# A nanobody against an Hsp90 activator homologue

The Activator of Hsp90 ATPase homologue 1/2-like C-terminal domain-containing protein from Actinomycetes poses a mixed chemical problem. The site considered here brings together helices, strands and loops, with aromatic rings and glycines lying close to charged side chains. A binder must cover the nonpolar surface while compensating any polar groups it removes from water.

Target sequence: MIMSVPEASQDRIEREIHIDAPIERVFRLVSEPGWFIGDGDPGKTTTTREGDVFVVEFPPYGRFPILPVKSDAPHHVSFRGGDDPARPLVEGTSTLVEFFLSERDGGTLLRVVESGFAAMYPSAERRASALEGNIEGWEMQLAFAKRDAEGGRGE

Starting nanobody (VHH) sequence: QVQLVESGGGLVQAGGSLRLSCAASGFTSDISVMAWFRRAPGKEREFVAAINLNTGDIFYTDSVKGRFTISRDHAKNTVSLQMNSLRPEDTAVYYCAAAEEYYRVKYEFQYWGQGTRVTVSA

Structure prediction before any mutation:
Amino acid sequence: MIMSVPEASQDRIEREIHIDAPIERVFRLVSEPGWFIGDGDPGKTTTTREGDVFVVEFPPYGRFPILPVKSDAPHHVSFRGGDDPARPLVEGTSTLVEFFLSERDGGTLLRVVESGFAAMYPSAERRASALEGNIEGWEMQLAFAKRDAEGGRGE
Amino acid sequence: QVQLVESGGGLVQAGGSLRLSCAASGFTSDISVMAWFRRAPGKEREFVAAINLNTGDIFYTDSVKGRFTISRDHAKNTVSLQMNSLRPEDTAVYYCAAAEEYYRVKYEFQYWGQGTRVTVSA
């Protein structure tokens, strides 16, 4: 279904996935700063800490700063994510990424909300491209989280 | 629509040098990363070098560090790869690739050149 995107909804993405794993396991996975940076292979990224900011290096794409914002285990964790470690992680240079977890059908409903696209991408064309790309990206990242949590081995 | 054109490939003896160039033309979308990949006979395409045009960050695969240098021409959408101390295992078709603005959860190169052949003889 092709959605007509009102101006307010051009600011955020919301996606969810059901994971057949305990909420505490899912929370540990998604509470790692920058877990969603990468292609599903943790051996391809390197994370360093610079003060309160975690910088995830993912060749050849870039270095991605992540700032933890809130953690309310096991139901909520949030981060600001940017694309340039040299810039502060505020509105306009980052988006807010929130993960919400609830128990459902013997497993976990994991929901991501990413917001702040209007300030970060003032050009309507670039903002639309960013929204479209990150919708696809979150579908992939949530599937990786599901795979990893349901795989269970090596926790 | 972005078009990438590579040049500078050829035949060179081991220990020699080549300089590849990639010119980006076309349009409208901001390109944030330009990169070189290569495909050796019988192998999968692999990352070689990349430069982030917004931050200046540079990456190399381990096997080329210290021998290859990626650089950009600020006046043009042109990226070059200086390949020194070439080895027979560097023999491959080299491809220029470009990625638009990162979306931080989706990682791909959207635009690819046709490739330029580099052959390094023993």
């Amino acid at each position: 279904m092709i959605m007509s995107v009102p101006e307010a909804s051009q600011d955020r993405i919301e996606r969810e996935i059901h994971i057949d794993a305990p909420i505490e396991r899912v929370f540990r996975l998604v509470s790692e700063p920058g877990w969603f940076i990468g292609d599903g292979d943790p051996g391809k990224t390197t994370t360093t800490r610079e003060g309160d900011v975690f910088v995830v290096e993912f060749p050849p794409y870039g270095r991605f700063p992540i700032l933890p914002v809130k953690s309310d285990a096991p139901h909520h964790v949030s981060f600001r994510g940017g694309d340039d470690p040299a810039r502060p992680l505020v509105e306009g240079t980052s988006t807010l990424v929130e993960f919400f977890l609830s128990e459902r059908d013997g497993g976990t409903l994991l929901r991501v909300v990413e917001s702040g696209f209007a300030a970060m991408y003032p050009s309507a064309e670039r903002r639309a491209s960013a929204l479209e790309g990150n919708i696809e990206g979150w579908e992939m990242q949530l599937a990786f989280a599901k795979r990893d949590a349901e795989g269970g081995r090596g926790e | 629509q972005v078009q990438l054109v590579e040049s500078g490939g050829g035949l060179v003896q081991a220990g020699g040098s080549l300089r590849l160039s990639c010119a980006a033309s076309g349009f409208t979308s901001d390109i944030s990363v330009m990169a070189w990949f290569r495909r050796a006979p019988g192998k999968e395409r692999e990352f070689v070098a990349a430069i982030n045009l917004n931050t200046g960050d540079i990456f190399y695969t381990d096997s080329v560090k210290g021998r290859f240098t990626i650089s950009r021409d600020h006046a043009k959408n042109t990226v070059s790869l200086q390949m020194n101390s070439l080895r027979p295992e560097d023999t491959a078709v080299y491809y220029c690739a470009a990625a638009e603005e990162y979306y931080r959860v989706k990682y791909e190169f959207q635009y690819w050149g046709q490739g330029t052949r580099v052959t390094v003889s023993a």

All structures and binding outcomes described here come from computation, and none has been measured. Numbering is sequential along each chain and follows no antibody scheme. Mutations always refer to the binder, and each round is compared with the working design, the best one up to that point.

## CDR3 along the target's helices

Round 1 makes Y103V in CDR3, replacing a tyrosine that lies against target S129, A130 and G133 and has a backbone hydrogen bond to N134. The mutation is predicted to be tolerated, and the working design stays unchanged. Valine touches only target G133, which suggests that the tyrosine's wider contacts add little.

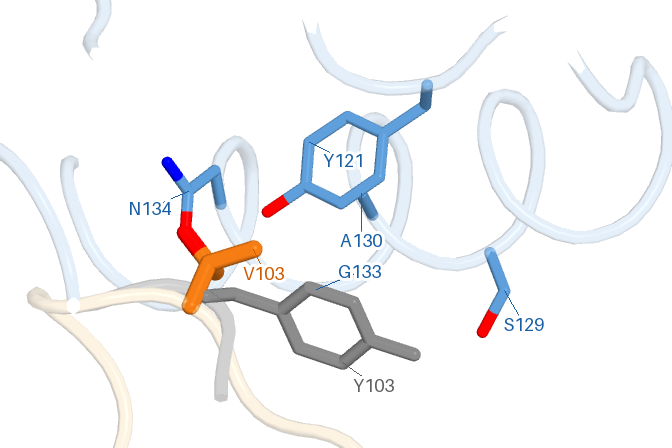
Y103V beside target S129, A130, G133 and N134, with the old side chain in gray, the new one in orange and target residues in blue. Here and below, any dashes link polar atoms that lie close in one sampled model; a bond that most other predictions lack is treated as absent in the text.

Round 2 introduces E101F. The glutamate rests on target Y121 and forms a salt bridge with R126, while lying near the like charge of D83. The change is expected to help and enters the working design. Phenylalanine lies against target R126 and S129, and binder V105 gains contact with target Q141. Relief of charge repulsion, together with the ring's packing, may outweigh the lost salt bridge.

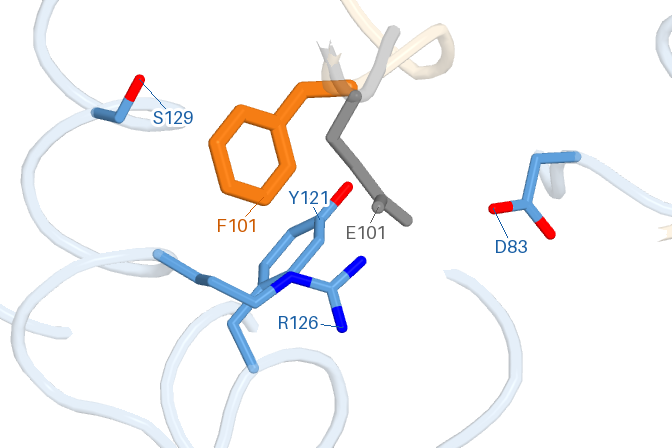
E101F with target D83, Y121, R126 and S129.

## The aromatic patch and its borders

Round 3 combines Y102M, V105L, Y107Q and F109I. The three outgoing rings all touch target Y61, part of an aromatic patch with F58 and F64, while the valine sits against target N134, G137, W138 and Q141. The set is predicted to be neutral and is not kept. Binder Q107 loses target I37, G38 and F64, but L105 reaches target F36 and I109 gains a backbone hydrogen bond to target Y61. Gains and losses may cancel.

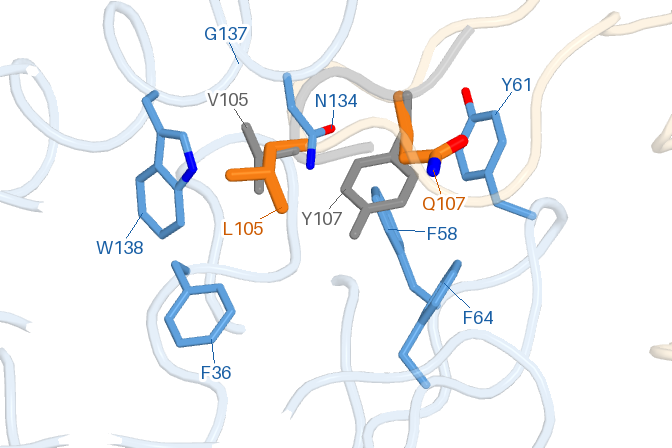
V105L and Y107Q with target F36, F58, Y61, F64 and W138.

Round 4 tests V33I in CDR1, I58T in CDR2 and Y102R. The valine grazes target P60 and Y61, the isoleucine brushes target R63, and the tyrosine leans on target Y61. Together the mutations are expected to hurt, and they are discarded. Binder I33 meets target Y61 and R102 bonds to target S129, while binder F101 loses target R126. Disturbed packing nearby is a possible cause, though no single mutation can be blamed.

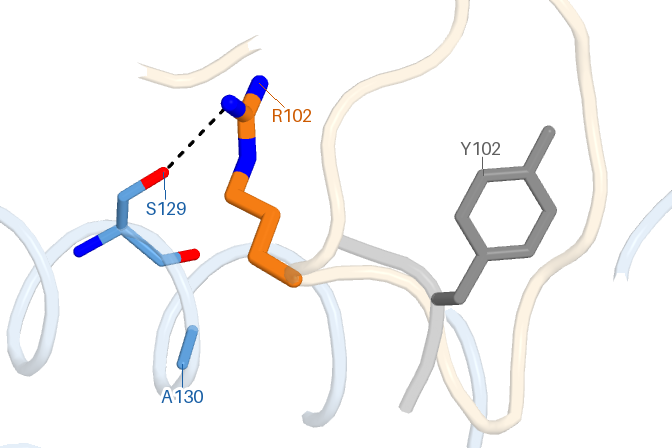
Y102R near target S129 and A130, with the old binder laid onto the new pose.

## CDR2 and the glycine loop

Round 5 brings F59Y, Y102M and Y103H. Binder F59 spans target E57, P59, P60, G62 and R63, and Y102 touches target Y61. In the working design, Y103 is now modelled against target G81, G82 and M120, hydrogen bonding to G81 and T95. These mutations are predicted to be tolerated but are not adopted. The new tyrosine bonds to target E57, and the histidine adds bonds to target G82 and E114. Such bonds may only repay the cost of displacing water.

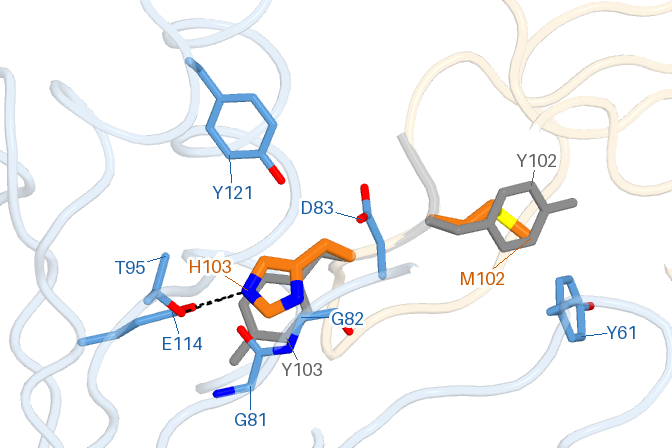
Y103H and Y102M with target Y61, G81, G82, T95 and E114.

Round 6 applies D30A, A50V, T55L and V105L. In order, the old residues pair with target R126, touch target P60, touch target D84 and cover the helical surface around target G137. The combination is predicted to be damaging and is dropped. The salt bridge to target R126 disappears, and binder D57 and F59 lose target R63 and P60, respectively. Since leucine at 105 is accommodated in round 3, these outlying losses seem the likelier cause.

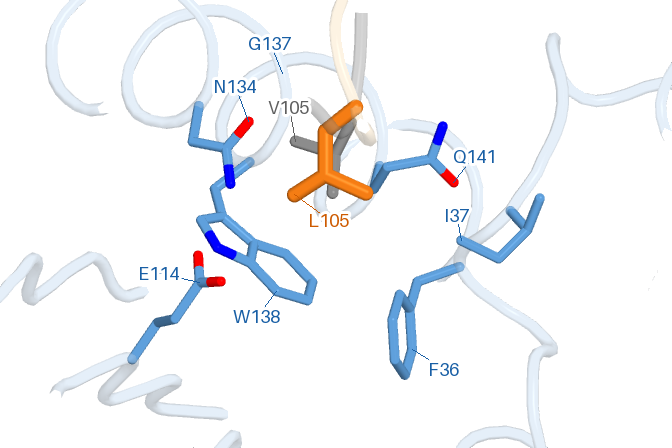
V105L with target F36, N134, G137, W138 and Q141.

## Between the aromatic patch and the helical surface

Round 7 makes Y103Q, Y107M and F109I. Binder Y103 lies at the target's G81 loop, Y107 covers target I37, G38 and the aromatic patch, and F109 rests on target P60 and Y61. This set is predicted to be advantageous, and all three mutations are carried forward. Glutamine meets target N134, methionine retains the patch, and isoleucine makes a backbone hydrogen bond to target Y61. Binder V33 and F37 also close onto target P60, as in round 3, so the shared F109I may permit closer seating, although its contribution is not isolated.

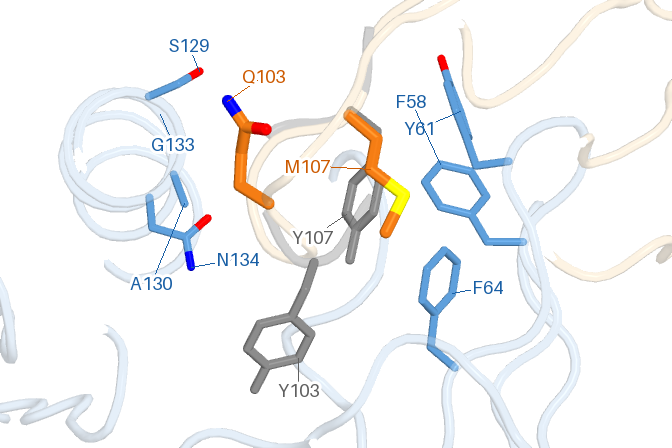
Y103Q and Y107M with target F58, Y61, F64 and N134.

Round 8 joins Y102L, V105T and M107F. The tyrosine now only skims target Y121, the valine contacts target F36, N134, G137 and W138, and the methionine covers target I37 and the patch. Little change is expected, so the working design stands. Leucine reaches target Y61, threonine bonds to target N134 and phenylalanine adds target G38. Lost packing, including that of binder R104 on target I37, may offset these additions.

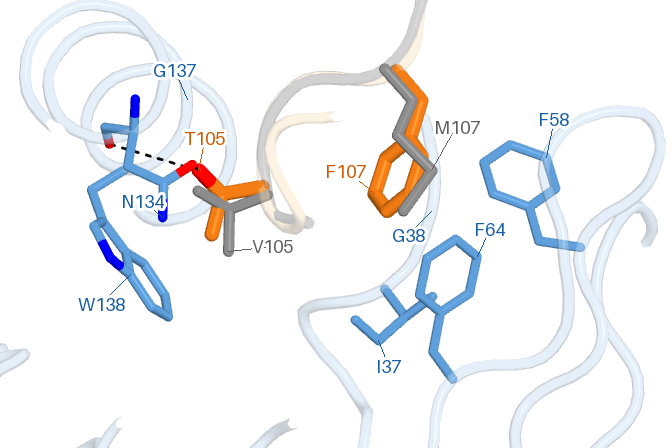
V105T and M107F with target I37, G38, F58, N134 and W138.

In round 9, M107P alone replaces the methionine lying on target I37, F58, Y61 and F64. Proline is predicted to be tolerated, though it is not retained. It keeps target F58 and Y61 and exchanges the others for G38, D39 and M140, apparently an even trade in this version of the loop.

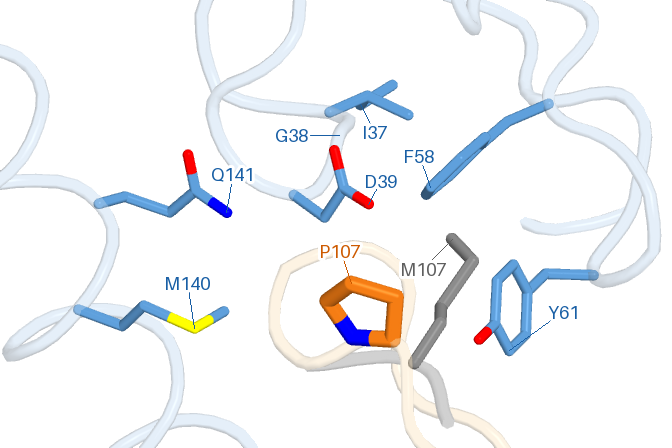
M107P with target G38, D39, F58, Y61 and M140.

Round 10 combines V33A, Y102R, V105P and M107F. Beforehand, V33 touches target P60 and Y61, Y102 grazes target Y121, V105 sits by target G137 and W138, and M107 covers the patch. The four mutations are expected to help and pass into the working design. Arginine bonds to target S129, proline holds the helical surface, and phenylalanine adds target G38. Binder Q103 shifts onto target Y61 and F64, and binder S29 gains a backbone hydrogen bond to target R126. Proline may stiffen the loop in a useful shape, but the credit cannot be divided. Y102R also appears in round 4, with the opposite overall outcome.

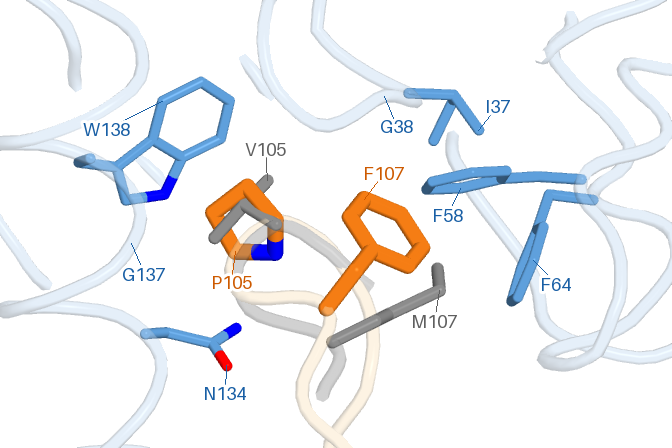
V105P and M107F with target G38, F58, F64, G137 and W138.

## The CDR1 edge

Round 11 makes S32D at a serine with no lasting target contact. The mutation is predicted to be damaging and is rejected. Aspartate finds no partner either, so direct contacts do not explain the result. Binder S29 loses its bond to target R126, which may mean that the added charge unsettles CDR1.

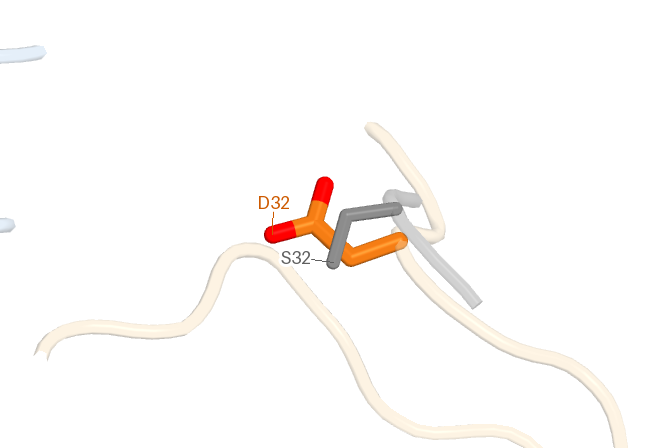
S32D, with no target residue close enough to be drawn.

## The CDR3 tip and its surroundings

Round 12 introduces R104Y, P105T, F107P and I109F. The arginine forms salt bridges with target D83 and E114 and hydrogen bonds to T95 and the backbone of G81 and G82. The proline lies by target W138, and the other two residues touch the patch. The set is expected to hurt greatly and is abandoned. Tyrosine bonds to target T95 and E114 but cannot supply the salt bridges, while binder P107 keeps only target F58 and Y61. Lost charge pairing and thinner packing probably both contribute.

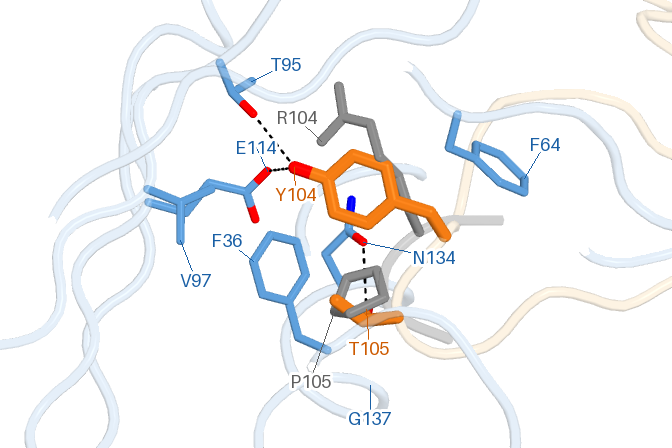
R104Y and P105T with target F36, F64, T95, E114 and N134.

Round 13 tests Q103Y, returning the starting residue to a position where glutamine rests on target Y61 and F64. This reversal is predicted to be severely damaging, and glutamine stays. The tyrosine turns toward target Y121 and A130, and binder R102 loses its hold on target S129. A ring accommodated in the earlier loop now appears to compete with the neighbouring arginine.

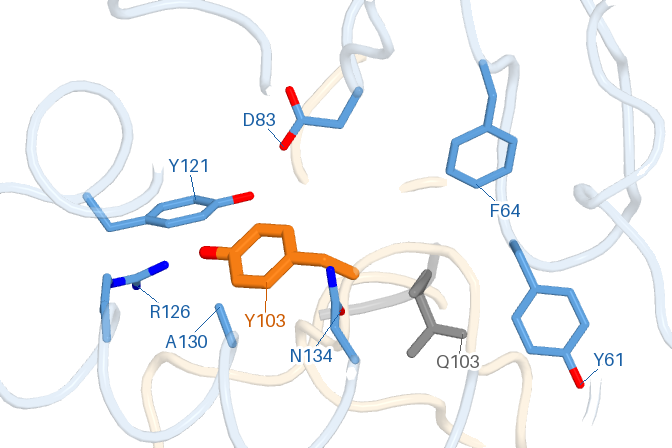
Q103Y with target Y61, F64, Y121 and A130.

Round 14 applies D30S, R102L and F107P. The aspartate pairs with target R126, the arginine lies on target S129 and A130, and the phenylalanine covers target I37, G38 and the patch. Expected to hurt substantially, the mutations are set aside. Serine has no steady partner, proline covers less surface, and leucine takes over target Y61 and F64 from binder Q103. Losing the polar links to target R126 and S129 may compound the reduced packing.

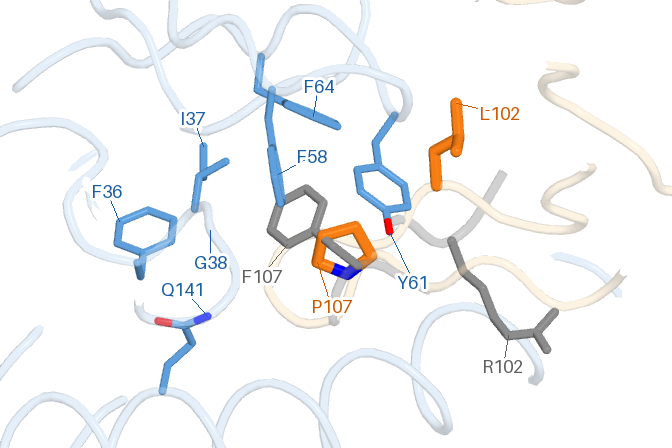
F107P and R102L with target I37, G38, F58, Y61 and F64.

Round 15 makes P105Q, where proline fits against target N134, G137 and W138. The substitution is predicted to be highly damaging, so proline remains. Glutamine adds contacts with target F36 and Q141 and a hydrogen bond to N134, yet binder Q103 leaves the patch and R104 loses its bond to target G82. A long polar side chain, lacking proline's backbone constraint, may distort the loop around it.

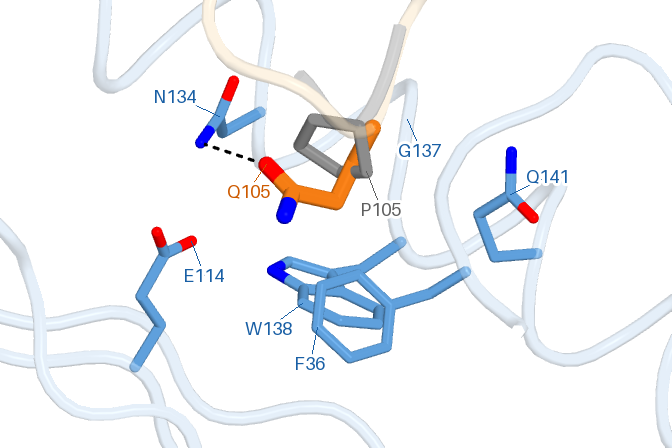
P105Q with target F36, N134, G137, W138 and Q141.

Round 16 brings together D57S, P105T and F107P, whose old residues contact target R63, the helical surface around target G137 and the patch, respectively. This combination is expected to hurt severely and is not kept. Serine bonds to target R63 and threonine to target N134, but binder P107 misses target I37 and F64, and binder Q103 again leaves the patch. The new hydrogen bonds seem unable to replace that packing, although no mutation is isolated.

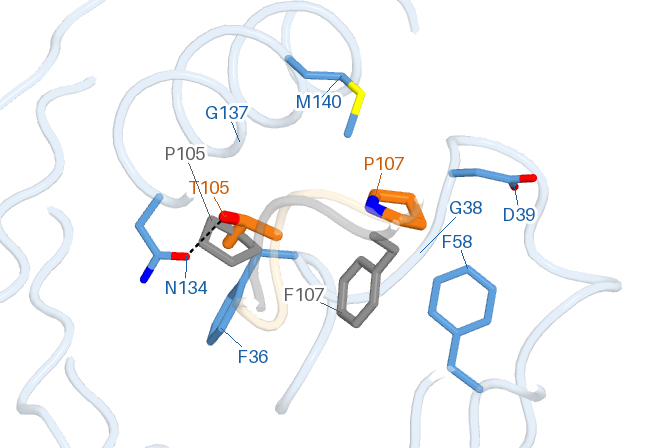
P105T and F107P with target G38, D39, F58, N134 and G137.

## The interface as a whole

The best design is the one formed in round 10, and it is predicted to bind far better than the start. It carries V33A, E101F, Y102R, Y103Q, V105P, Y107F and F109I.

Final sequence: QVQLVESGGGLVQAGGSLRLSCAASGFTSDISAMAWFRRAPGKEREFVAAINLNTGDIFYTDSVKGRFTISRDHAKNTVSLQMNSLRPEDTAVYYCAAAEFRQRPKFEIQYWGQGTRVTVSA

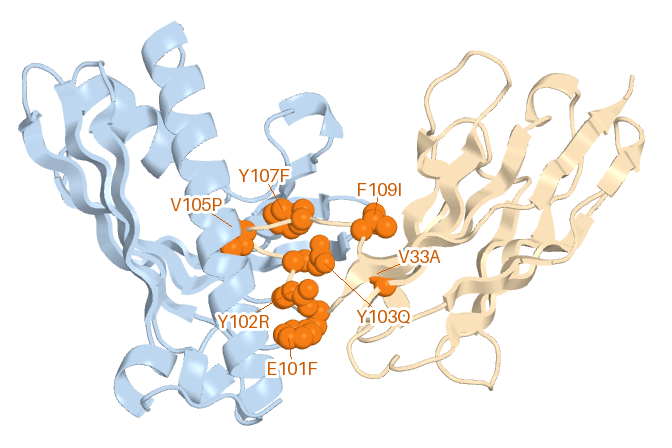
The final complex, with the target in pale blue, the binder in pale orange and side chains that differ from the start as orange spheres.

The predictions favor an interface carried by CDR3. Arginine at binder 104 complements target D83, E114 and the glycine loop, while a compact proline at 105 fits against target G137 and W138. Glutamine at 103, phenylalanine at 107 and isoleucine at 109 cover the aromatic patch. Near target R126 and S129, phenylalanine is preferred to glutamate at 101, supported by arginine at 102 and aspartate at 30. Binder F37, F47, A50 and F59 enclose the target's P59 and P60 loop. Among these preferences, only those at 101, 103 and 105 are established by single mutations.

The predictions disfavor aspartate at 32 and, in the final loop, tyrosine at 103 or glutamine at 105. Combinations that remove the charges of binder D30 or R104 also fare poorly. Proline at 107 is tolerated alone in an earlier loop, but every later set containing it is predicted to be highly damaging. Overall, the models favor preserving CDR3's packing and salt bridges over adding hydrogen bonds at their expense.